# Changing a minibinder against an SDR family oxidoreductase

The target was an SDR family NAD(P)-dependent oxidoreductase from the Terrabacteria group, possibly a single domain of it.

Target sequence: MPDISPLDVTNQRTLDAAFKHIEEEFGSLDVLINNAGISKDGGVSPSQLEPSILKETFETNFFGMFAVTRTMLPLLRERPNGRIVNLSSGLGSLTINSDPNSEWSRFNLLAYNSSKTAVNALTVMLAKEFKNTSLKINAADPGYTATDLNRHTGYRSVEQAAGIVVRLATLPEDGPTGGFFDENGEVPW

Starting binder: MKKKPVLIQFVFIEDDDVDEDDDERLLRFLKELRKNFKDGKVVFHSKIIKGKTKEEVKEKLEEFMKR

A model of the two together, with the target as the first chain:
């Protein structure tokens, strides 16, 4: 069985093909939903984590997301109401992780949590770059699957998780950009 | 609202630690998103597929989206 690595050239070729398809059929792209996420930390404490797990996690959760976004930005800029929704996690909140009273702070998943913090950074930095445009770029904590929480919890339904993502993807012109949200509102960075 | 071309990037990371429930929840989530953009053209792109072929992922996605 071939093992397709996160960094192979095939991913960029398929990104370029998707760009061309959307460009030829529509001329623009209205919404990009970046739904990247793996968690392979297991029960391993941060100081004992294999570096390859950290690298693999970032290749998927951050570098891959950046590559897709970078490739598609030209099409998103062709529309007056473009939206990017980056699926992050409350586990990527540094505020939550550093709060000893938070229920979530016990999930000390260095690779997963820090990769989602990087997704939050990408969201903030791109939103700053495009602040004077109609393009809106926000991070979501959908909390929908064990994949985000990997064997620990799966506390939201698929329908609940989809709700916040759709809301951020369909924001009106006066809606937020550069924010971090779950179904209940703002999530601290 | 009018048609909105939407790209949903997603990742299957299958290997020793991913079970079928995780894959099914992901596909159900993608199906739910598609329902909310039914007037648009939704294009799916699998970014990272470990241990699977592109054909297998495409087939699984197409099969699930028909249900």
């Amino acid at each position: 069985m071939p093992d397709i690595s996160p960094l192979d050239v095939t991913n960029q070729r398929t990104l370029d093909a998707a760009f061309k398809h959307i460009e030829e059929e529509f001329g623009s792209l209205d919404v990009l939903i970046n739904n990247a996420g793996i968690s392979k930390d297991g029960g391993v404490s941060p100081s004992q984590l294999e570096p390859s797990i950290l690298k693999e996690t970032f290749e998927t959760n951050f570098f891959g997301m950046f590559a897709v976004t970078r490739t598609m930005l030209p099409l998103l800029r062709e529309r007056p109401n473009g939206r990017i929704v980056n699926l992050s996690s409350g586990l990527g909140s540094l505020t939550i992780n550093s709060d000893p009273n938070s229920e979530w702070s016990r999930f000390n998943l260095l690779a997963y949590n820090s990769s989602k913090t990087a997704v939050n950074a990408l969201t903030v930095m791109l939103a700053k770059e495009f602040k004077n445009t109609s393009l809106k770029i926000n991070a979501a904590d959908p909390g929908y699957t064990a994949t985000d929480l990997n064997r620990h919890t799966g506390y939201r339904s698929v329908e609940q998780a989809a709700g916040i993502v759709v809301r951020l993807a369909t924001l009106p012109e006066d809606g937020p950009t550069g924010g971090f949200f779950d179904e209940n509102g703002e999530v601290p960075w | 609202m009018k048609k909105k071309p939407v790209l949903i990037q997603f990742v299957f990371i299958e290997d020793d630690d991913v079970d079928e429930d995780d894959d099914e929840r992901l596909l159900r989530f993608l199906k739910e998103l598609r329902k909310n953009f039914k007037d648009g053209k939704v294009v799916f792109h699998s970014k990272i597929i470990k241990g699977k072929t592109k054909e297998e992922v495409k087939e699984k996605l197409e099969e699930f989206m028909k249900r």

Every structure and binding outcome here was computed, not measured.

## R25P

With R25P, the binder was predicted to end up binding far worse. Arg25, in its first helix, had hydrogen-bonded to the backbone of target Tyr144 and Arg156 and rested against Val158. Proline cannot donate such bonds and tends to disrupt helices, either of which may have mattered. The mutant could not be placed reliably on the target.

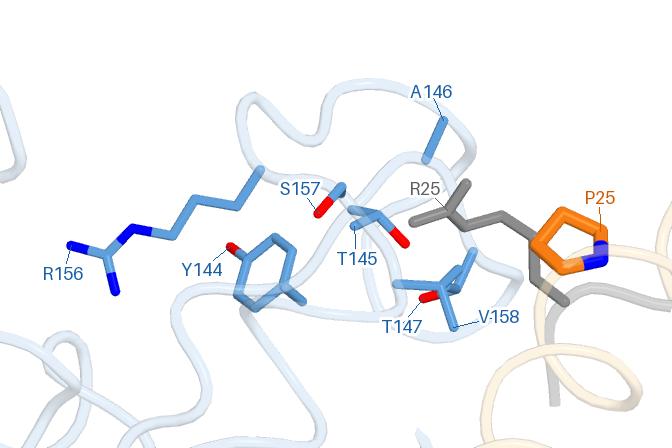
R25P near target Tyr144, Arg156 and Val158, with the old side chain gray, the new one orange and target residues blue. The close-ups each come from a single predicted structure, whose polar contacts are dashed; a bond that most other predictions lack is treated as absent in the text.

## D15R, D17S and R28I

Where D15R, D17S and R28I were made, predicted affinity slipped. Binder Asp15 had formed a salt bridge with target Lys40, Arg28 had leaned on target Val158, and Asp17 had no lasting partner. Putting arginine near a lysine invites repulsion, though the mutant's uncertain placement left that unconfirmed.

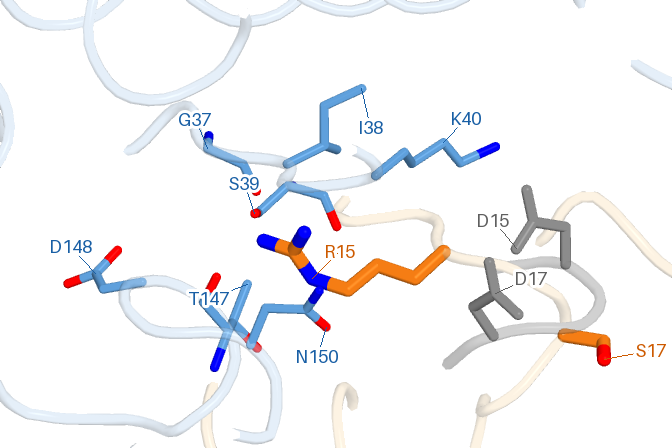
D15R and D17S, overlaid on the earlier pose, near target Lys40 and Asp148.

## F10Y, R25K and L33Q

The F10Y, R25K and L33Q mutant's predicted binding was much weaker than the incumbent's. Binder Phe10 had touched target Asn35, and Leu33 had nestled among target Ile33, Ala162 and Val165. Glutamine is a poor match for such an oily patch, and lysine may not have reproduced the hydrogen bonds of binder Arg25. No dependable pose emerged to separate these possibilities.

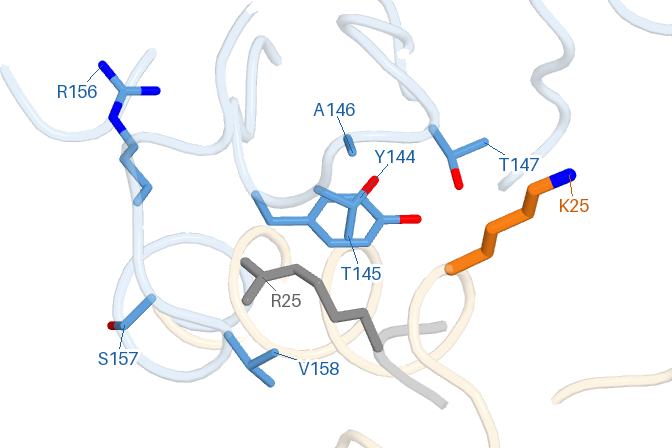
R25K, overlaid on the earlier pose, beside target Tyr144 and Arg156.

## P5A, L7Q and F29L

Compared with the incumbent, the binder carrying P5A, L7Q and F29L showed a loss of predicted affinity. On its first strand, Pro5 had covered target Phe26 and Leu29, and Leu7 had reached target Ile22, Leu29, Leu32 and Met72. Binder Phe29 had filled a site including target Leu87, Tyr144 and Val158. Each replacement was smaller or more polar, so poorer hydrophobic packing was a plausible cause, although the pose was unresolved.

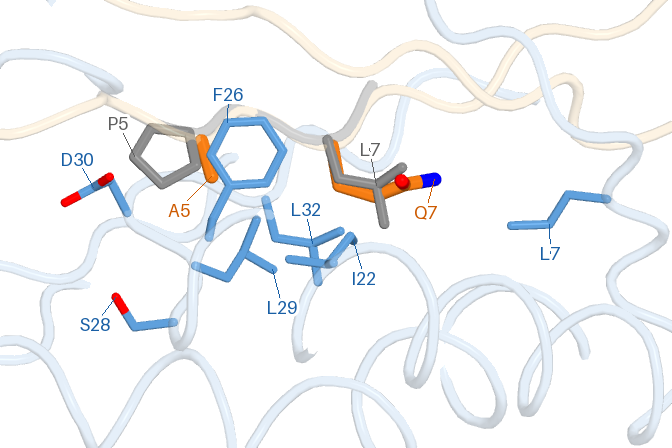
L7Q and P5A by target Ile22, Phe26, Leu29 and Leu32.

## I13L, F29Q and N36V

Once I13L, F29Q and N36V were made, the binder was expected to grip far more loosely. Its Ile13 had touched target Ile38, and its Asn36 target Val166. Replacing the binder's well-surrounded Phe29 ring with a polar amide looked like the harshest change, but it was not tested alone and the mutant found no convincing position.

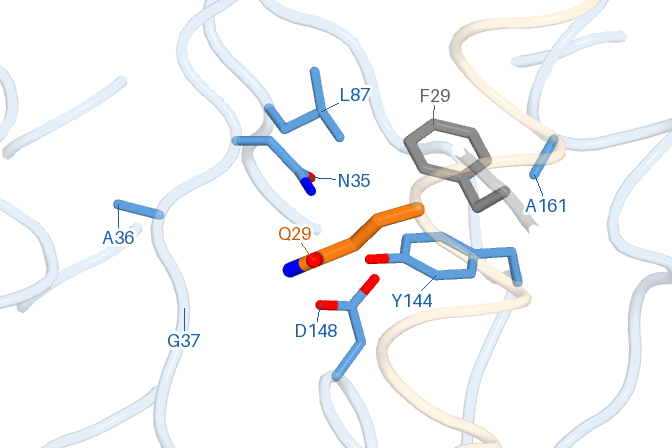
F29Q, overlaid on the earlier pose, among target Asn35, Leu87, Tyr144 and Ala161.

## K4V, N36L and K50A

With K4V, N36L and K50A, modelled binding ended up far worse. Binder Lys4 had lain against target Asp30, and Lys50 had paired with target Glu56 while sitting near the like-charged Lys40. Both positive charges disappeared, and the binder residue beside target Val166 became hydrophobic. Without a trustworthy pose, the size of the drop went unexplained.

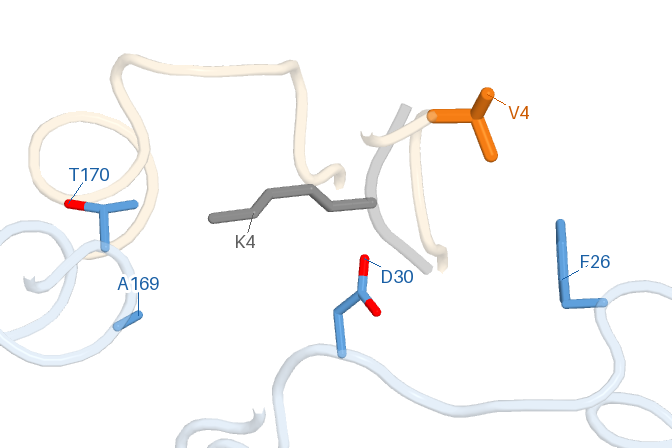
K4V, overlaid on the earlier pose, near target Phe26 and Asp30.

## Q9T

Where Q9T was made, predicted affinity climbed, and this mutant became the incumbent. Binder Gln9 had paired its backbone with target Ile33 and Asn35. Threonine kept that pairing, extended it to Ala36, hydrogen-bonded through its side chain to the backbone of Asn35 and Ala36, and touched Val68. Binder Leu33 lost touch with target Ile33.

Threonine favors strands and holds a hydroxyl and a methyl close to the main chain. That probably suited a spot offering both backbone partners and a nonpolar neighbor.

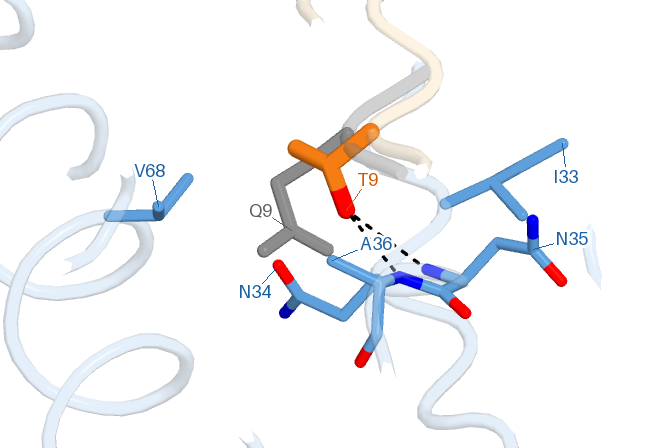
Q9T beside target Ile33, Asn35, Ala36 and Val68.

## K2R, H45Y and M65F

The K2R, H45Y and M65F mutant's computed binding was stronger than the incumbent's, and all three changes were kept. Binder Lys2 had only grazed the target, whereas arginine formed a salt bridge with target Asp30 and lay against Arg79 despite their like charges. Tyr45, on the binder's second strand, retained histidine's contacts with target Ser5, Leu7 and Ala18.

In the binder's second helix, Phe65 reached target Pro2 and Ile4, where methionine had made no consistent contact. Binder Phe44 also settled on that isoleucine. Better coverage of the target's N-terminal stretch may have helped, but no single change could be credited.

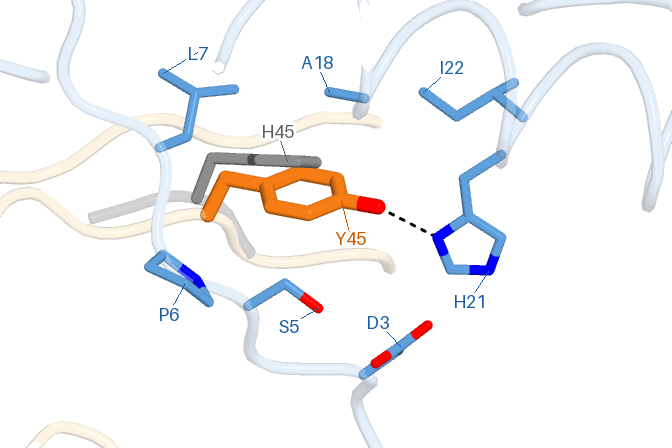
H45Y against target Ser5, Leu7 and Ala18.

## S46F

Compared with the incumbent, the binder carrying S46F showed essentially no change in predicted affinity. Phenylalanine preserved serine's backbone pairing with target Ser5 and Leu7 and added packing on Ile4, Ser5 and Pro6. A salt bridge between binder Lys41 and target Glu25 was lost, perhaps offsetting this. The incumbent stayed.

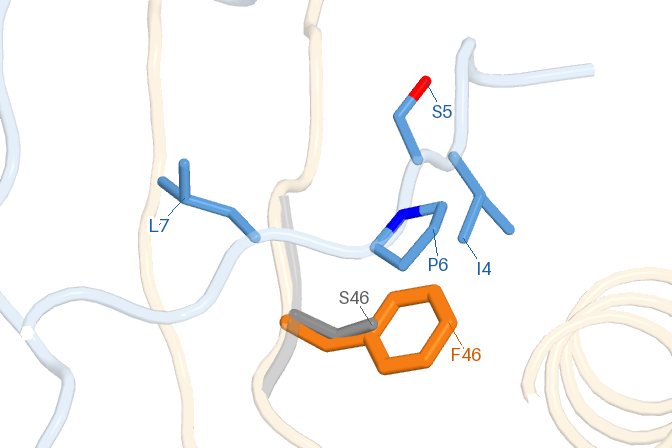
S46F alongside target Ile4, Ser5 and Pro6.

## L7I, R25A and N36Q

Once L7I, R25A and N36Q were made, the modelled grip loosened. Binder Ile7 added target Ile22 to leucine's contacts, and Gln36 reached target Ala162 as well as Val166. However, Ala25 could not make the hydrogen bond that arginine had formed with target Tyr144, and binder Arg2 and Lys41 lost their salt bridges. These polar losses may have outweighed the extra packing.

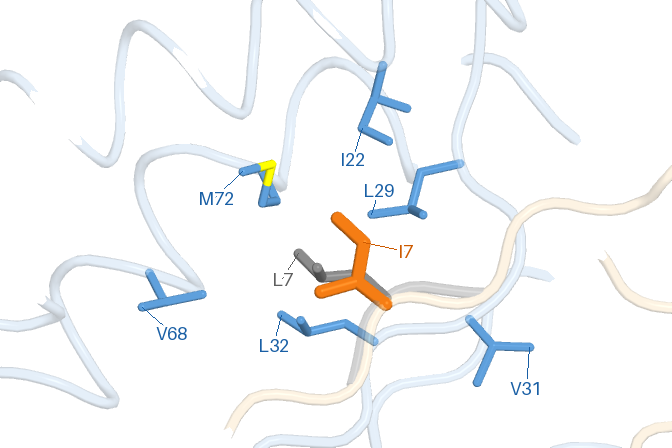
L7I among target Ile22, Leu29, Leu32 and Met72.

## R2Q, R28V and E32H

With R2Q, R28V and E32H, the binder was predicted to bind worse. Its Gln2 traded the salt bridge to target Asp30 for a hydrogen bond to Arg79, while its Val28 touched target Tyr155 as well as Val158. Binder His32 replaced a charge clash with target Glu159 with a hydrogen bond, but lost Ala162.

The backbone bond to target Asp3 also passed from binder Phe44 to Val43. Locally attractive swaps thus came with a disturbed second strand, a possible reason for the decline.

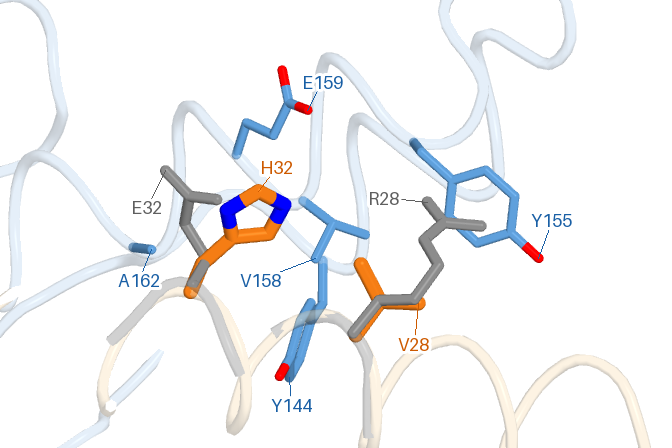
E32H and R28V near target Tyr155, Val158, Glu159 and Ala162.

## R2A, L7N and E62I

Where R2A, L7N and E62I were made, computed affinity fell sharply. Binder Ala2 lost arginine's contacts, while Ile62 touched target Met1 as glutamate had. Binder Asn7 left the pocket of target Leu29, Leu32 and Met72 for Phe26, and its backbone partners moved from Val31 and Ile33 to Asp30 and Val31. The pose shifted, suggesting that a polar side chain could not anchor the first strand in that pocket.

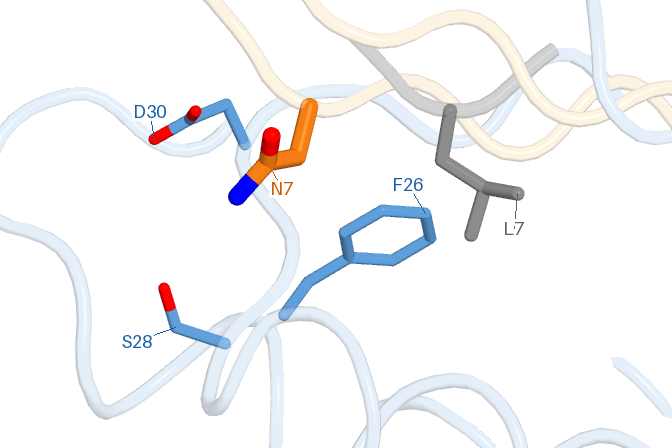
L7N near target Phe26 and Asp30, with the old binder overlaid on the new pose.

## P5I, L7I and S46F

The P5I, L7I and S46F mutant's predicted binding was stronger than the incumbent's, so it took over. Binder Ile5 kept proline's packing on target Phe26 and Leu29 and added a backbone hydrogen bond to Asp30. Binder Ile7 gained target Ile22, and Phe46 covered target Ile4, Ser5 and Pro6.

Isoleucine suits strands and, unlike proline, has a backbone NH to donate. Since S46F alone had been neutral, the gain probably involved the isoleucines or the combination.

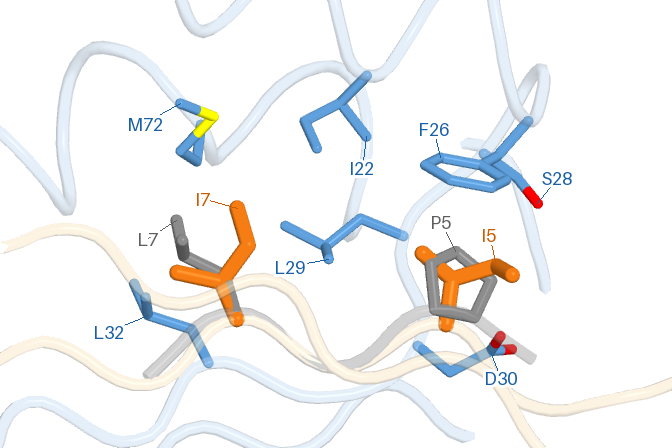
L7I and P5I against target Ile22, Phe26, Leu29, Asp30 and Leu32.

## K47T

Compared with the incumbent, the K47T binder showed about the same predicted affinity. Its Lys47 had hydrogen-bonded to target Thr60, whereas the shorter threonine bonded to the backbone of target Leu7. The exchange seemed even, and lysine was retained.

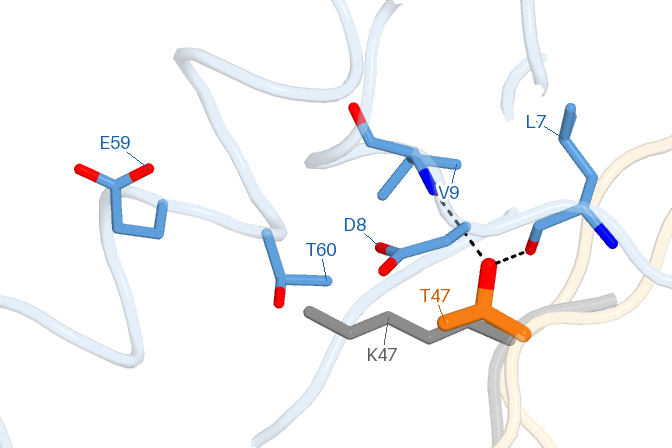
K47T near target Leu7 and Thr60.

## F44I, F46I and E62G

Once F44I, F46I and E62G were made, the expected grip was far looser. Backbone pairing survived, but binder residue 44 moved from target Ile4 to Pro2, residue 46 lost target Ser5 and Pro6, and Phe65 also left target Ile4. A new salt bridge from binder Lys47 to target Asp8 did not compensate.

The rings probably covered this stretch better than isoleucines could. Binder position 62 hardly met the target before or after, but glycine there may have weakened the second helix.

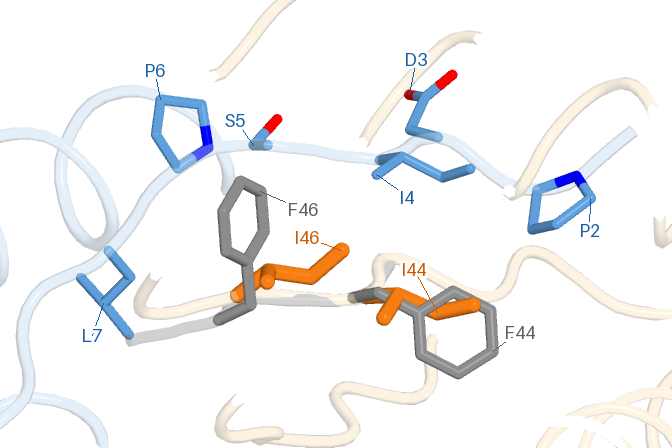
F46I and F44I along target Pro2, Ile4, Ser5 and Pro6.

## F10W, V42A and K58Q

With F10W, V42A and K58Q, modelled binding ended up much worse. Binder positions 10 and 42 stayed at the fringe of the interface, and Gln58 kept lysine's hydrogen bond to the backbone of target Ile4. Elsewhere, binder Val43 lost target Ile22 and Phe26, and Ile49 lost target Ile38. The changed residues' own contacts did not explain so large a drop.

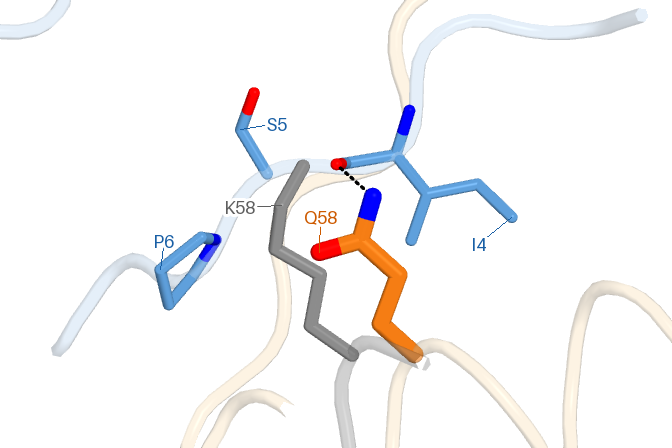
K58Q beside target Ile4, Ser5 and Pro6.

## E32R, F44Q and F46L

Where E32R, F44Q and F46L were made, predicted affinity dropped steeply. The binder adopted a different pose, in which its Arg32 lost glutamate's contacts with target Glu159 and Ala162. Binder Gln44 paired with target Leu7 instead of Asp3 and Ser5, and both it and Leu46 left target Ile4. Removing both rings may have let the second strand slide out of register.

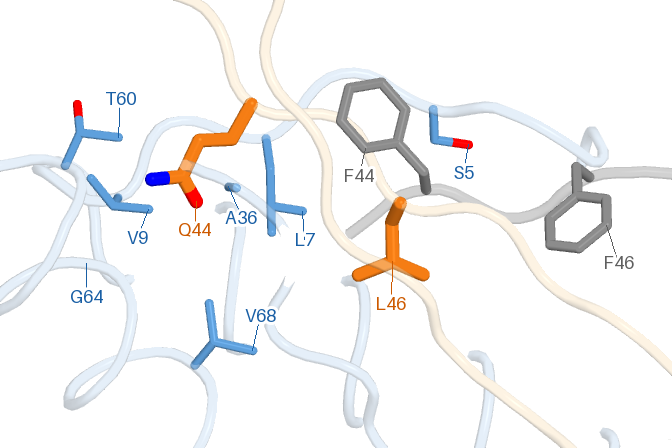
F44Q and F46L near target Ser5, Leu7, Val9 and Ala36, with the old binder overlaid on the new pose.

## I13V, K50G and K54P

The I13V, K50G and K54P mutant's computed binding was stronger than the incumbent's, and the changes were kept. Binder positions 13 and 50 had no stable target contact before or after, and Pro54 rested on target Pro6 as lysine had. The contacts did not explain the gain, though glycine in the loop and proline in the adjoining helix may have favored the bound shape.

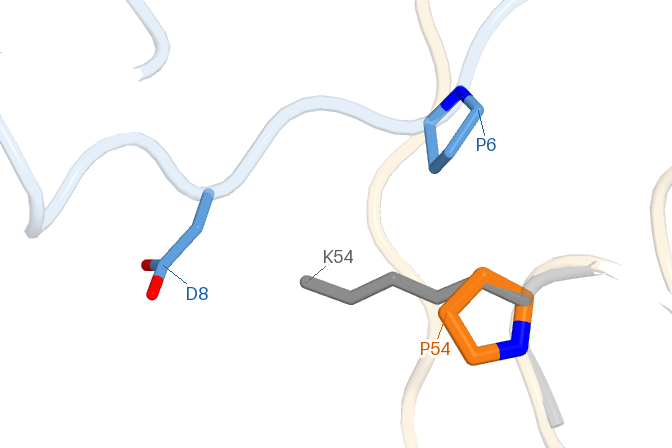
K54P near target Pro6 and Asp8.

## The overall best design

That last mutant was the best overall, with a confidently modelled interface and far better predicted binding than the start. It carried K2R, P5I, L7I, Q9T, I13V, H45Y, S46F, K50G, K54P and M65F.

Final binder: MRKKIVIITFVFVEDDDVDEDDDERLLRFLKELRKNFKDGKVVFYFKIIGGKTPEEVKEKLEEFFKR

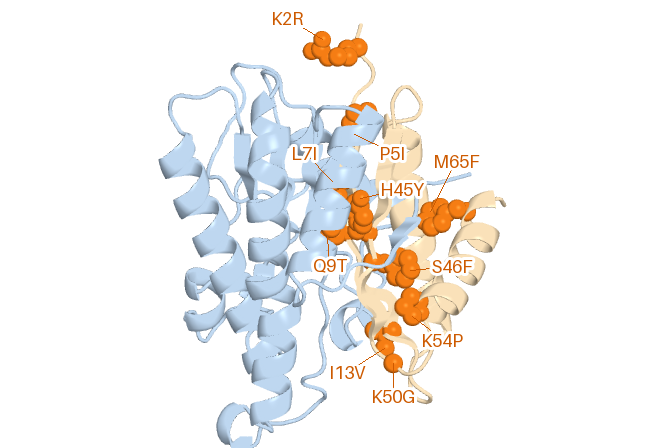
The final complex, with the target pale blue, the binder pale orange and the changed side chains as orange spheres.

## What this target wants

The predictions favored a binder that paired its first strand with the target from Asp30 to Ala36, and its second with the stretch from Asp3 to Leu7. On the first strand, they favored isoleucines at binder positions 5 and 7, facing the hydrophobic patch around target Leu29. Threonine at binder position 9 was the only gain traced to a single change.

Around target Pro2, Ile4 and Pro6, the best models used aromatic rings at binder positions 44, 46 and 65, with Tyr45 facing target Leu7 and Ala18. On the binder's first helix they kept Arg25 by target Tyr144, and hydrophobic Phe29, Leu33 and Phe37 along the target helix from Val158 to Thr170.

The predictions disfavored proline at binder position 25 and mutants that put polar residues at 7, 29 or 33, replaced both rings at 44 and 46, or removed Arg2. Most of those changes came in groups, so their individual costs remained uncertain. New contacts alone did not guarantee better predicted binding, particularly when a strand lost its register.